Q: A phenylalanine lies under side chains from both antibody chains at this site. What protein does it belong to?

A: The target is a DUF551 domain-containing protein from Alphaproteobacteria, possibly just one domain of it. The binder is an antibody Fv. All structures are computed, and each outcome comes from comparing predicted interfaces rather than from measurement.

Q: These are the sequences, numbered sequentially along each chain.

Target: MNVDWISIADKVPDDGTNVLVTTEYAGKRYVTAAHRHGAFWLGSESHEVLLGDVVAWVELPEPWSS

Starting design: VH: EVQLVESGGGLVQPGRSLKLSCLASGSTIIFDKMKWIRQAPGKGLEWVASISRDGDKTYYADTVKGRFTISRDNARNTLYLQMTSLRSEDTALYYCAAEAQQIRGQPRFFWGPGTVVTVSS VL: EIVLTQSPTTMAASPGEKVTLNCLASSSVNFMTWYQQKSGASPKLWIYGTSNLVSGVPNRFSGSGSGTSYSLAISSMEAEDVATYYCLHFDLSQKETFGAGTKLELK

This is the structural model for those sequences.
């Protein structure tokens, strides 16, 4: 399955929608689950402002269930 | 370099209508959520309304719901607040505020100087 | 609906004194935002995500807290810190709530 990342420069998800984000921190990129509150990005589990810059996102896949 | 400038305030009688505008000028920053926040003379800040980046979702404080309509025209970089059935308690300085996503760095926040609305008989 | 109660309502501090301003939420919240407003000026975002200082905010400022209890502190009061400070909460309901503010004055 290909992951079609969306740049936040092109489009952002609706506030409160959990998505996967690519963050950039200290020259490295990471993937985590997050949601927006306006211009803030919060970790889906921590509910704290993410470290690093969110540069891209993709919708969460449906849970595996068949 | 980014500036928000409100306009359209004035003195109006109770029960009348007024439309506020907020023009964003300066850079190529794409604004995300935009808001109206008001401050009655000598009082604290009160959130009035918010609108999503695309304008498809709107949110209102209970004190204004049903009377005020927030909207935006992204082609003109302008935010609006249509106010109807104005009451004396709507008298305040109305601020336009905007949040901007940054691809690099922290999100940025902008406030205008405000426009005064006075509702008095 | 979240209610934010700021205390004290007014505070006076001498230069060099430690200052702590409090914000109590009516129920548990995940983070707190703080604004500074000087007389005659628009509010400025000061602290976001509970403890993150906006660029340009002096390092003598700090934010802390969790659950229902949050605070803004100044390790050493300076004259330029005279302002009203507001805490702000927002969440997935998209409604925003300001506290009533704490007016900080120079003693």
């Amino acid at each position: 399955m290909n992951v079609d990342w969306i740049s936040i420069a092109d489009k952002v998800p609706d506030d409160g929608t959990n998505v996967l984000v690519t963050t950039e921190y200290a020259g490295k990129r990471y993937v985590t689950a997050a949601h927006r509150h306006g211009a803030f990005w919060l970790g889906s589990e921590s509910h704290e402002v993410l470290l690093g810059d969110v540069v891209a996102w993709v919708e969460l896949p449906e849970p595996w269930s068949s | 370099e980014v500036q928000l400038v409100e306009s359209g305030g004035g003195l109006v009688q109770p029960g009348r209508s007024l439309k506020l505008s907020c023009l964003a000028s300066g850079s190529t920053i794409i604004f995300d959520k935009m808001k109206w926040i008001r401050q009655a003379p000598g009082k604290g800040l009160e959130w009035v309304a918010s609108i999503s980046r695309d304008g498809d979702k709107t949110y209102y404080a209970d004190t204004v719901k049903g009377r005020f309509t927030i909207s935006r025209d992204n082609a003109r970089n302008t935010l609006y607040l249509q106010m109807t059935s104005l009451r004396s308690e709507d008298t305040a300085l109305y601020y336009c505020a905007a949040e901007a996503q940054q691809i690099r760095g922290q999100p940025r926040f902008f406030w205008g100087p405000g426009t005064v609305v006075t509702v008095s008989s | 609906e979240i209610v934010l109660t700021q205390s004290p309502t007014t505070m006076a501090a001498s230069p060099g004194e430690k200052v702590t301003l409090n914000c109590l939420a009516s129920s548990s919240v995940n983070f707190m935002t703080w604004y500074q407003q000087k007389s005659g000026a628009s509010p400025k975002l000061w602290i976001y995500g509970t403890s993150n200082l906006v660029s340009g905010v002096p390092n003598r400022f700090s934010g802390s807290g969790s659950g229902t209890s949050y605070s803004l502190a100044i390790s050493s009061m300076e004259a330029e810190d005279v302002a009203t400070y507001y805490c702000l909460h927002f969440d997935l309901s998209q409604k925003e709530t300001f506290g009533a503010g704490t007016k900080l004055e120079l003693k």

That makes the phenylalanine target F40. Each trial mutates the parent, the best design so far. What does heavy-chain D32->G / light-chain N30->S / light-chain F90->M do?

A: D32 forms a salt bridge with target R36 near the like-charged D15, N30 rests on target H47, and F90 covers target H37 and F40. The variant ranks lower, with no reliable pose. Losing the salt bridge or the ring could explain it.

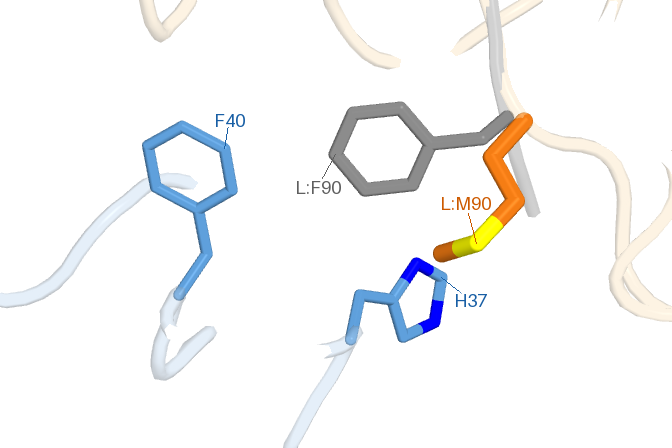
Light-chain F90->M is overlaid on the parent's pose by target H37 and F40, with the old side chain gray, the new orange and target residues blue. The close-ups each come from a single predicted structure, whose polar contacts are dashed; the description keeps to bonds found in a majority of the models.

Q: What about heavy-chain K33->L / E99->D, in CDR-H1 and CDR-H3?

A: K33 only grazes target D15 and G38, while E99 hydrogen-bonds to the backbone of target A39. The pair ranks higher and becomes the parent. L33 settles against target H37 and G38, and D99 keeps the bond while nestling against target G38 and A39. Light-chain E96 also gains a hydrogen bond to target H37. Shorter side chains may let this turn sit closer, though neither mutation is isolated.

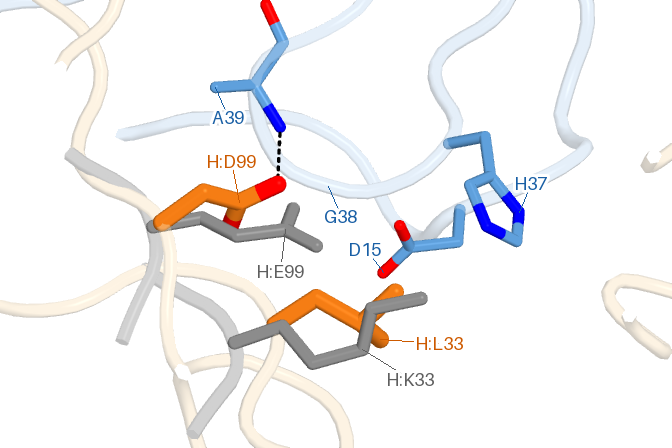
Heavy-chain K33->L / E99->D is shown with target D15, H37, G38 and A39.

Q: And heavy-chain D99->F / R104->E, both in CDR-H3?

A: D99 holds that backbone bond, and R104 pairs with target E24, close to target R29. This ranks far worse, and its placement is uncertain. Phenylalanine cannot make the bond, and glutamate might repel target E24.

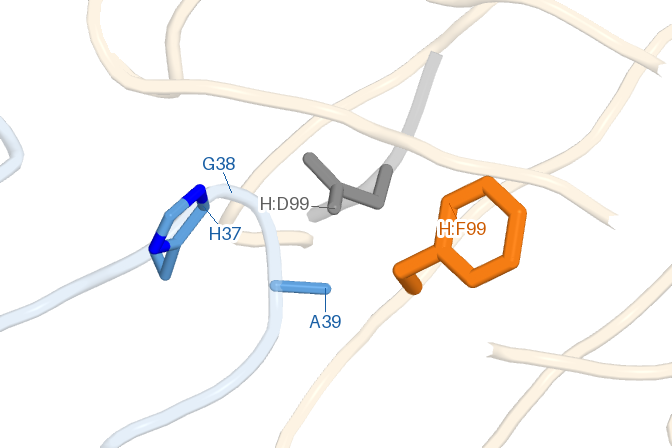
Heavy-chain D99->F is shown with target H37, G38 and A39.

Q: How does light-chain N52->Y fare?

A: N52, in CDR-L2, just brushes target L51. The ranking is about level, so the parent stays. Tyrosine leans on target L51 and light-chain Y48 reaches target V49, but light-chain N30 loses its hydrogen bond to the target S46 backbone. These changes may cancel.

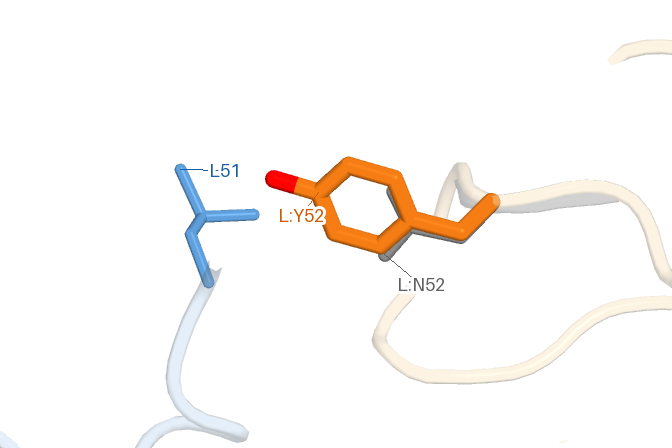
Light-chain N52->Y is shown beside target L51.

Q: What happens with light-chain N30->H?

A: N30, in CDR-L1, makes that backbone bond and touches target H47 and E48. Histidine comes out ahead in the prediction and is kept. It retains the bond and the target H47 contact, though not E48, while light-chain Y48 gains target V49. A ring that still hydrogen-bonds plausibly suits this loop.

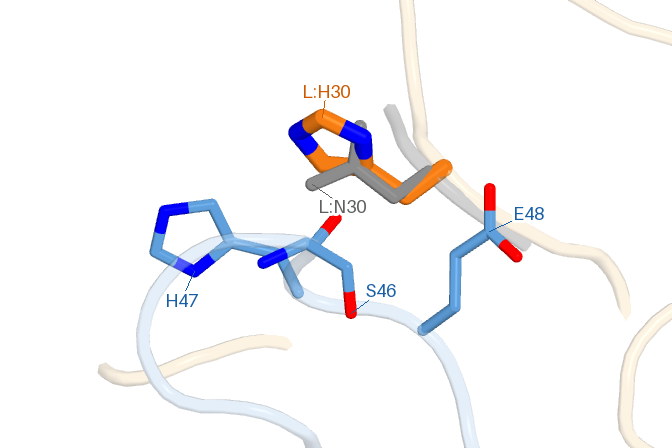
Light-chain N30->H is shown with target S46, H47 and E48.

Q: What of heavy-chain R104->K / light-chain F31->W?

A: R104 bridges to target E24, and F31 lies against target L42 and V49. The result is a much poorer predicted binder, without a dependable pose. Both mutations preserve chemical class, but lysine may fall short or tryptophan may crowd its neighbours.

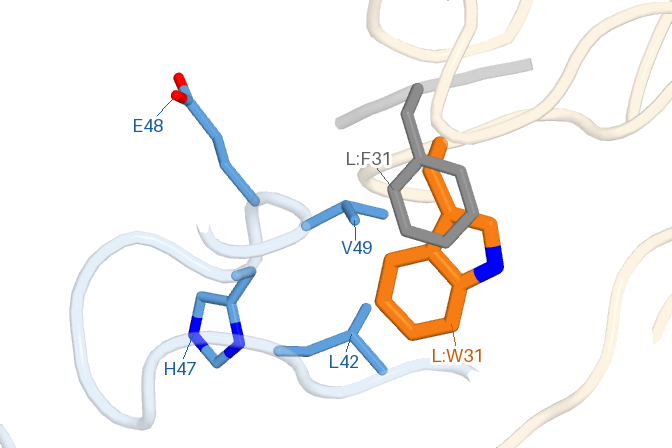
Light-chain F31->W is shown with target L42, H47, E48 and V49.

Q: And heavy-chain D56->E / light-chain G49->Y / light-chain F90->G?

A: D56 sits near the like-charged target D14, G49 skims target V49, and F90 now spans target H37, F40 and L42. The combination ranks far lower, with no trustworthy pose. Removing the ring probably leaves a cavity, though the new tyrosine could also clash.

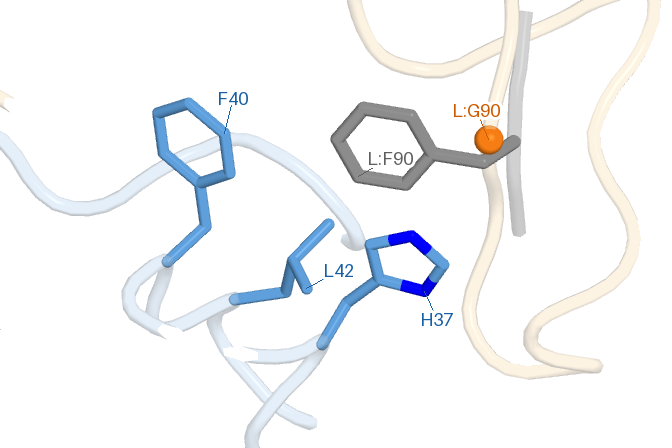
Light-chain F90->G is overlaid on the parent's pose by target H37, F40 and L42.

Q: What does light-chain L92->S do?

A: L92, in CDR-L3, rests on target H35. The variant ranks about the same and is not adopted. Serine hardly reaches target H35 and L42. Heavy-chain S52 gains a hydrogen bond to target D14, while the heavy-chain links to target E24 and D53 drop out. The interface seems to trade contacts without net benefit.

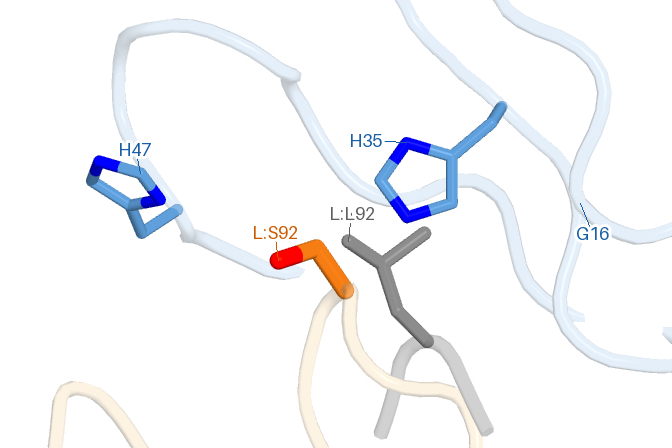
Light-chain L92->S is shown with target G16, H35 and H47.

Q: How about heavy-chain Y59->K / heavy-chain D99->F / light-chain L92->Q?

A: Y59 has a glancing contact with target D15, D99 bonds to the target A39 backbone, and L92 meets target H35. The prediction puts this far behind and leaves the pose unresolved. D99->F recurs in a large drop, making it a suspect, although it is never tested alone.

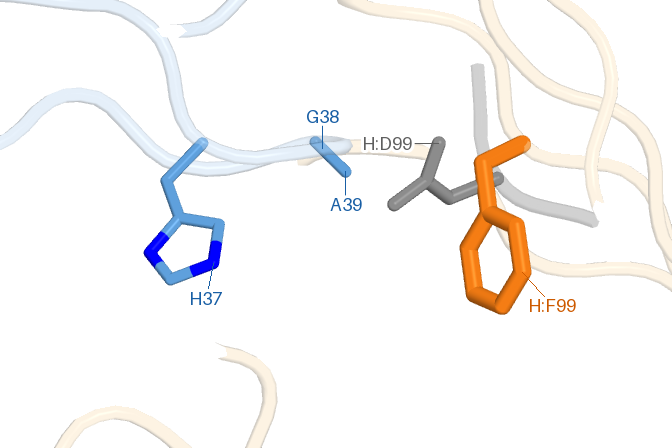
Heavy-chain D99->F is shown against target H37, G38 and A39.

Q: What about heavy-chain K57->Y?

A: K57, in CDR-H2, only lightly touches target D14 in this parent. Tyrosine ranks worse. It presses against target D14, while heavy-chain D32 loses contact with target G38. Positive charge near these target aspartates may be worth more than added packing.

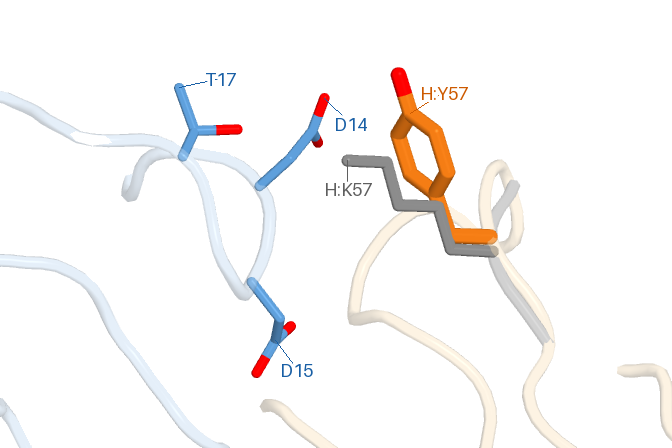
Heavy-chain K57->Y is shown with target D14, D15 and T17.

Q: And light-chain F90->L?

A: F90 reaches from CDR-L3 across target H37, F40 and L42. With leucine the design ranks lower and has no well-defined pose. This single mutation suggests that hydrophobicity is not enough, and that the patch needs a broad aromatic face.

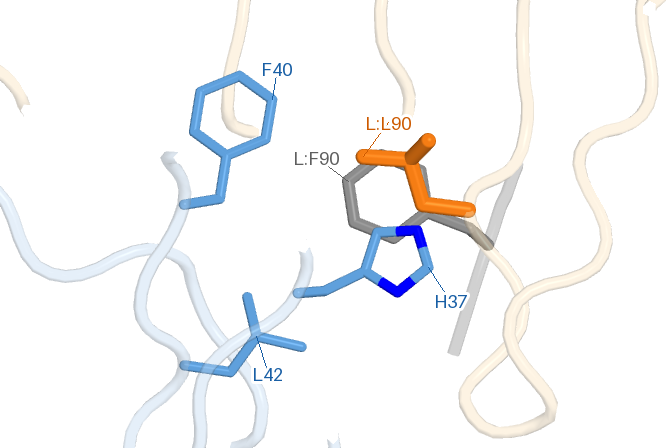
Light-chain F90->L is shown with target H37, F40 and L42.

Q: What comes of heavy-chain R53->G / A100->P / G105->R?

A: R53 lies on target V12, A100 grazes target A39, and the G105 backbone hydrogen-bonds to target D53. It is a poorer predicted binder, and its pose is in doubt. Adding proline and replacing glycine could both distort CDR-H3, but the lost arginine may matter too.

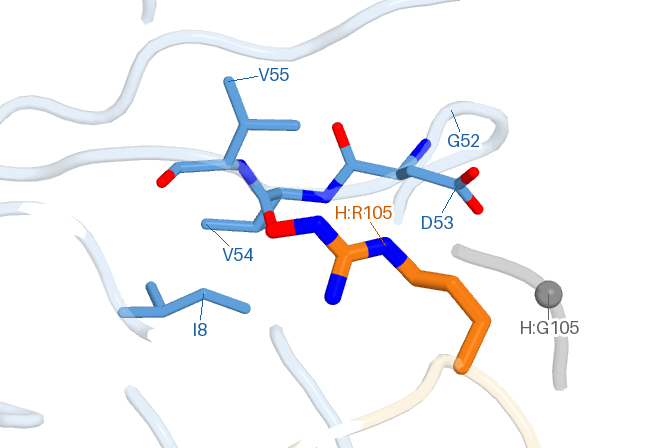
Heavy-chain G105->R is shown with target I8, G52, D53, V54 and V55.

Q: How does heavy-chain D32->G / L33->H / D54->R fare?

A: D32 pairs with target R36, L33 fits against target H37 and G38, and D54 is near the like-charged target D14. The variant ranks much lower and cannot be placed reliably. Arginine ought to suit target D14, so the CDR-H1 mutations seem the likelier cause.

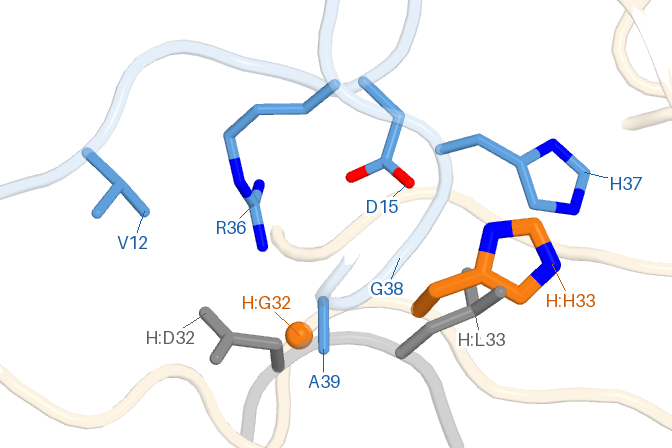
Heavy-chain D32->G / L33->H is shown with target V12, D15 and R36 through A39.

Q: What about heavy-chain D54->K / heavy-chain A100->V / light-chain F90->W?

A: D54 faces target D14, A100 skims target A39, and F90 covers target H37, F40 and L42. This ranks better, and all three mutations carry forward. K54 forms a salt bridge with target D14, W90 covers the same patch, and V100 remains marginal. Heavy-chain K57 also gains a hydrogen bond to the target D15 backbone. Turning repulsion into attraction and widening the ring may both help, but their shares are unknown.

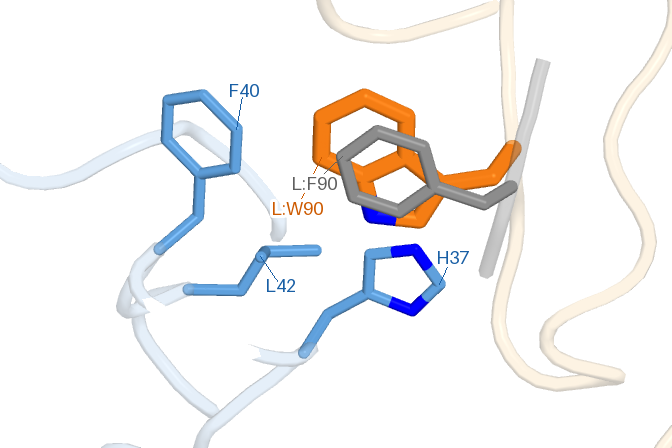
Light-chain F90->W is shown with target H37, F40 and L42.

Q: And heavy-chain L33->F / heavy-chain I103->V / light-chain E96->A?

A: L33 touches target H37 and G38, I103 sits on target I8 and A9, and E96 hydrogen-bonds to target H37. The variant comes out behind in the prediction. F33 adds target D15, but V103 loses target I8 and A96 makes no consistent contact. The losses may outweigh the gain.

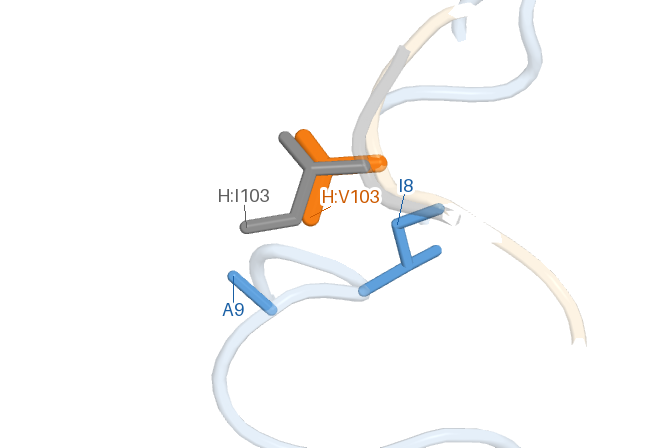
Heavy-chain I103->V is shown with target I8 and A9.

Q: What does light-chain Q94->G do?

A: Q94, in CDR-L3, lies against target H37 and hydrogen-bonds to it. Glycine gives a better predicted binder and becomes the parent. It scarcely touches target H37, but heavy-chain Y59 now meets that histidine and light-chain L92 adds target L42. Removing the side chain perhaps lets these neighbours settle in.

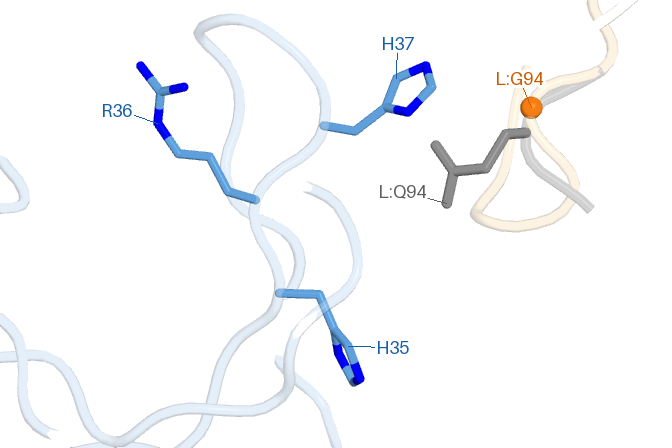
Light-chain Q94->G is shown with target H35, R36 and H37.

Q: Which design is best overall?

A: That last one, which ranks far higher than the start and has a confidently predicted interface. It carries heavy-chain K33->L / D54->K / E99->D / A100->V and light-chain N30->H / F90->W / Q94->G.

Final design: VH: EVQLVESGGGLVQPGRSLKLSCLASGSTIIFDLMKWIRQAPGKGLEWVASISRKGDKTYYADTVKGRFTISRDNARNTLYLQMTSLRSEDTALYYCAADVQQIRGQPRFFWGPGTVVTVSS VL: EIVLTQSPTTMAASPGEKVTLNCLASSSVHFMTWYQQKSGASPKLWIYGTSNLVSGVPNRFSGSGSGTSYSLAISSMEAEDVATYYCLHWDLSGKETFGAGTKLELK

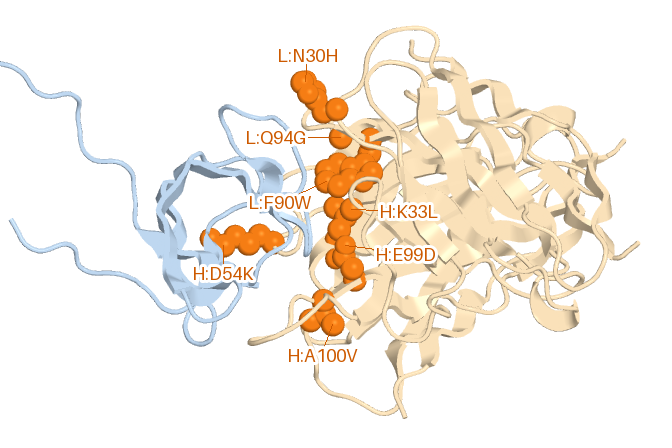
The final complex has the target in pale blue, the binder in pale orange and the mutated side chains as orange spheres.

Q: What does this target want from a binder?

A: The predictions favor a large aromatic at light-chain 90 over target H37, F40 and L42, with heavy-chain P107 and F109 and light-chain Y48 also surrounding target F40. The neighbouring turn appears to suit leucine at heavy-chain 33 and a short hydrogen-bonding acid at heavy-chain 99. They also favor histidine at light-chain 30 and glycine at light-chain 94.

Around this core, the best design matches charges: heavy-chain K54 and K57 face target D14 and D15, heavy-chain D32 pairs with target R36, and heavy-chain R104 pairs with target E24.

The clearest things to avoid are leucine at light-chain 90 and tyrosine at heavy-chain 57. Glycine at heavy-chain 32, phenylalanine at heavy-chain 99 and replacing heavy-chain R104 also look unfavorable, though that evidence comes only from combined mutations.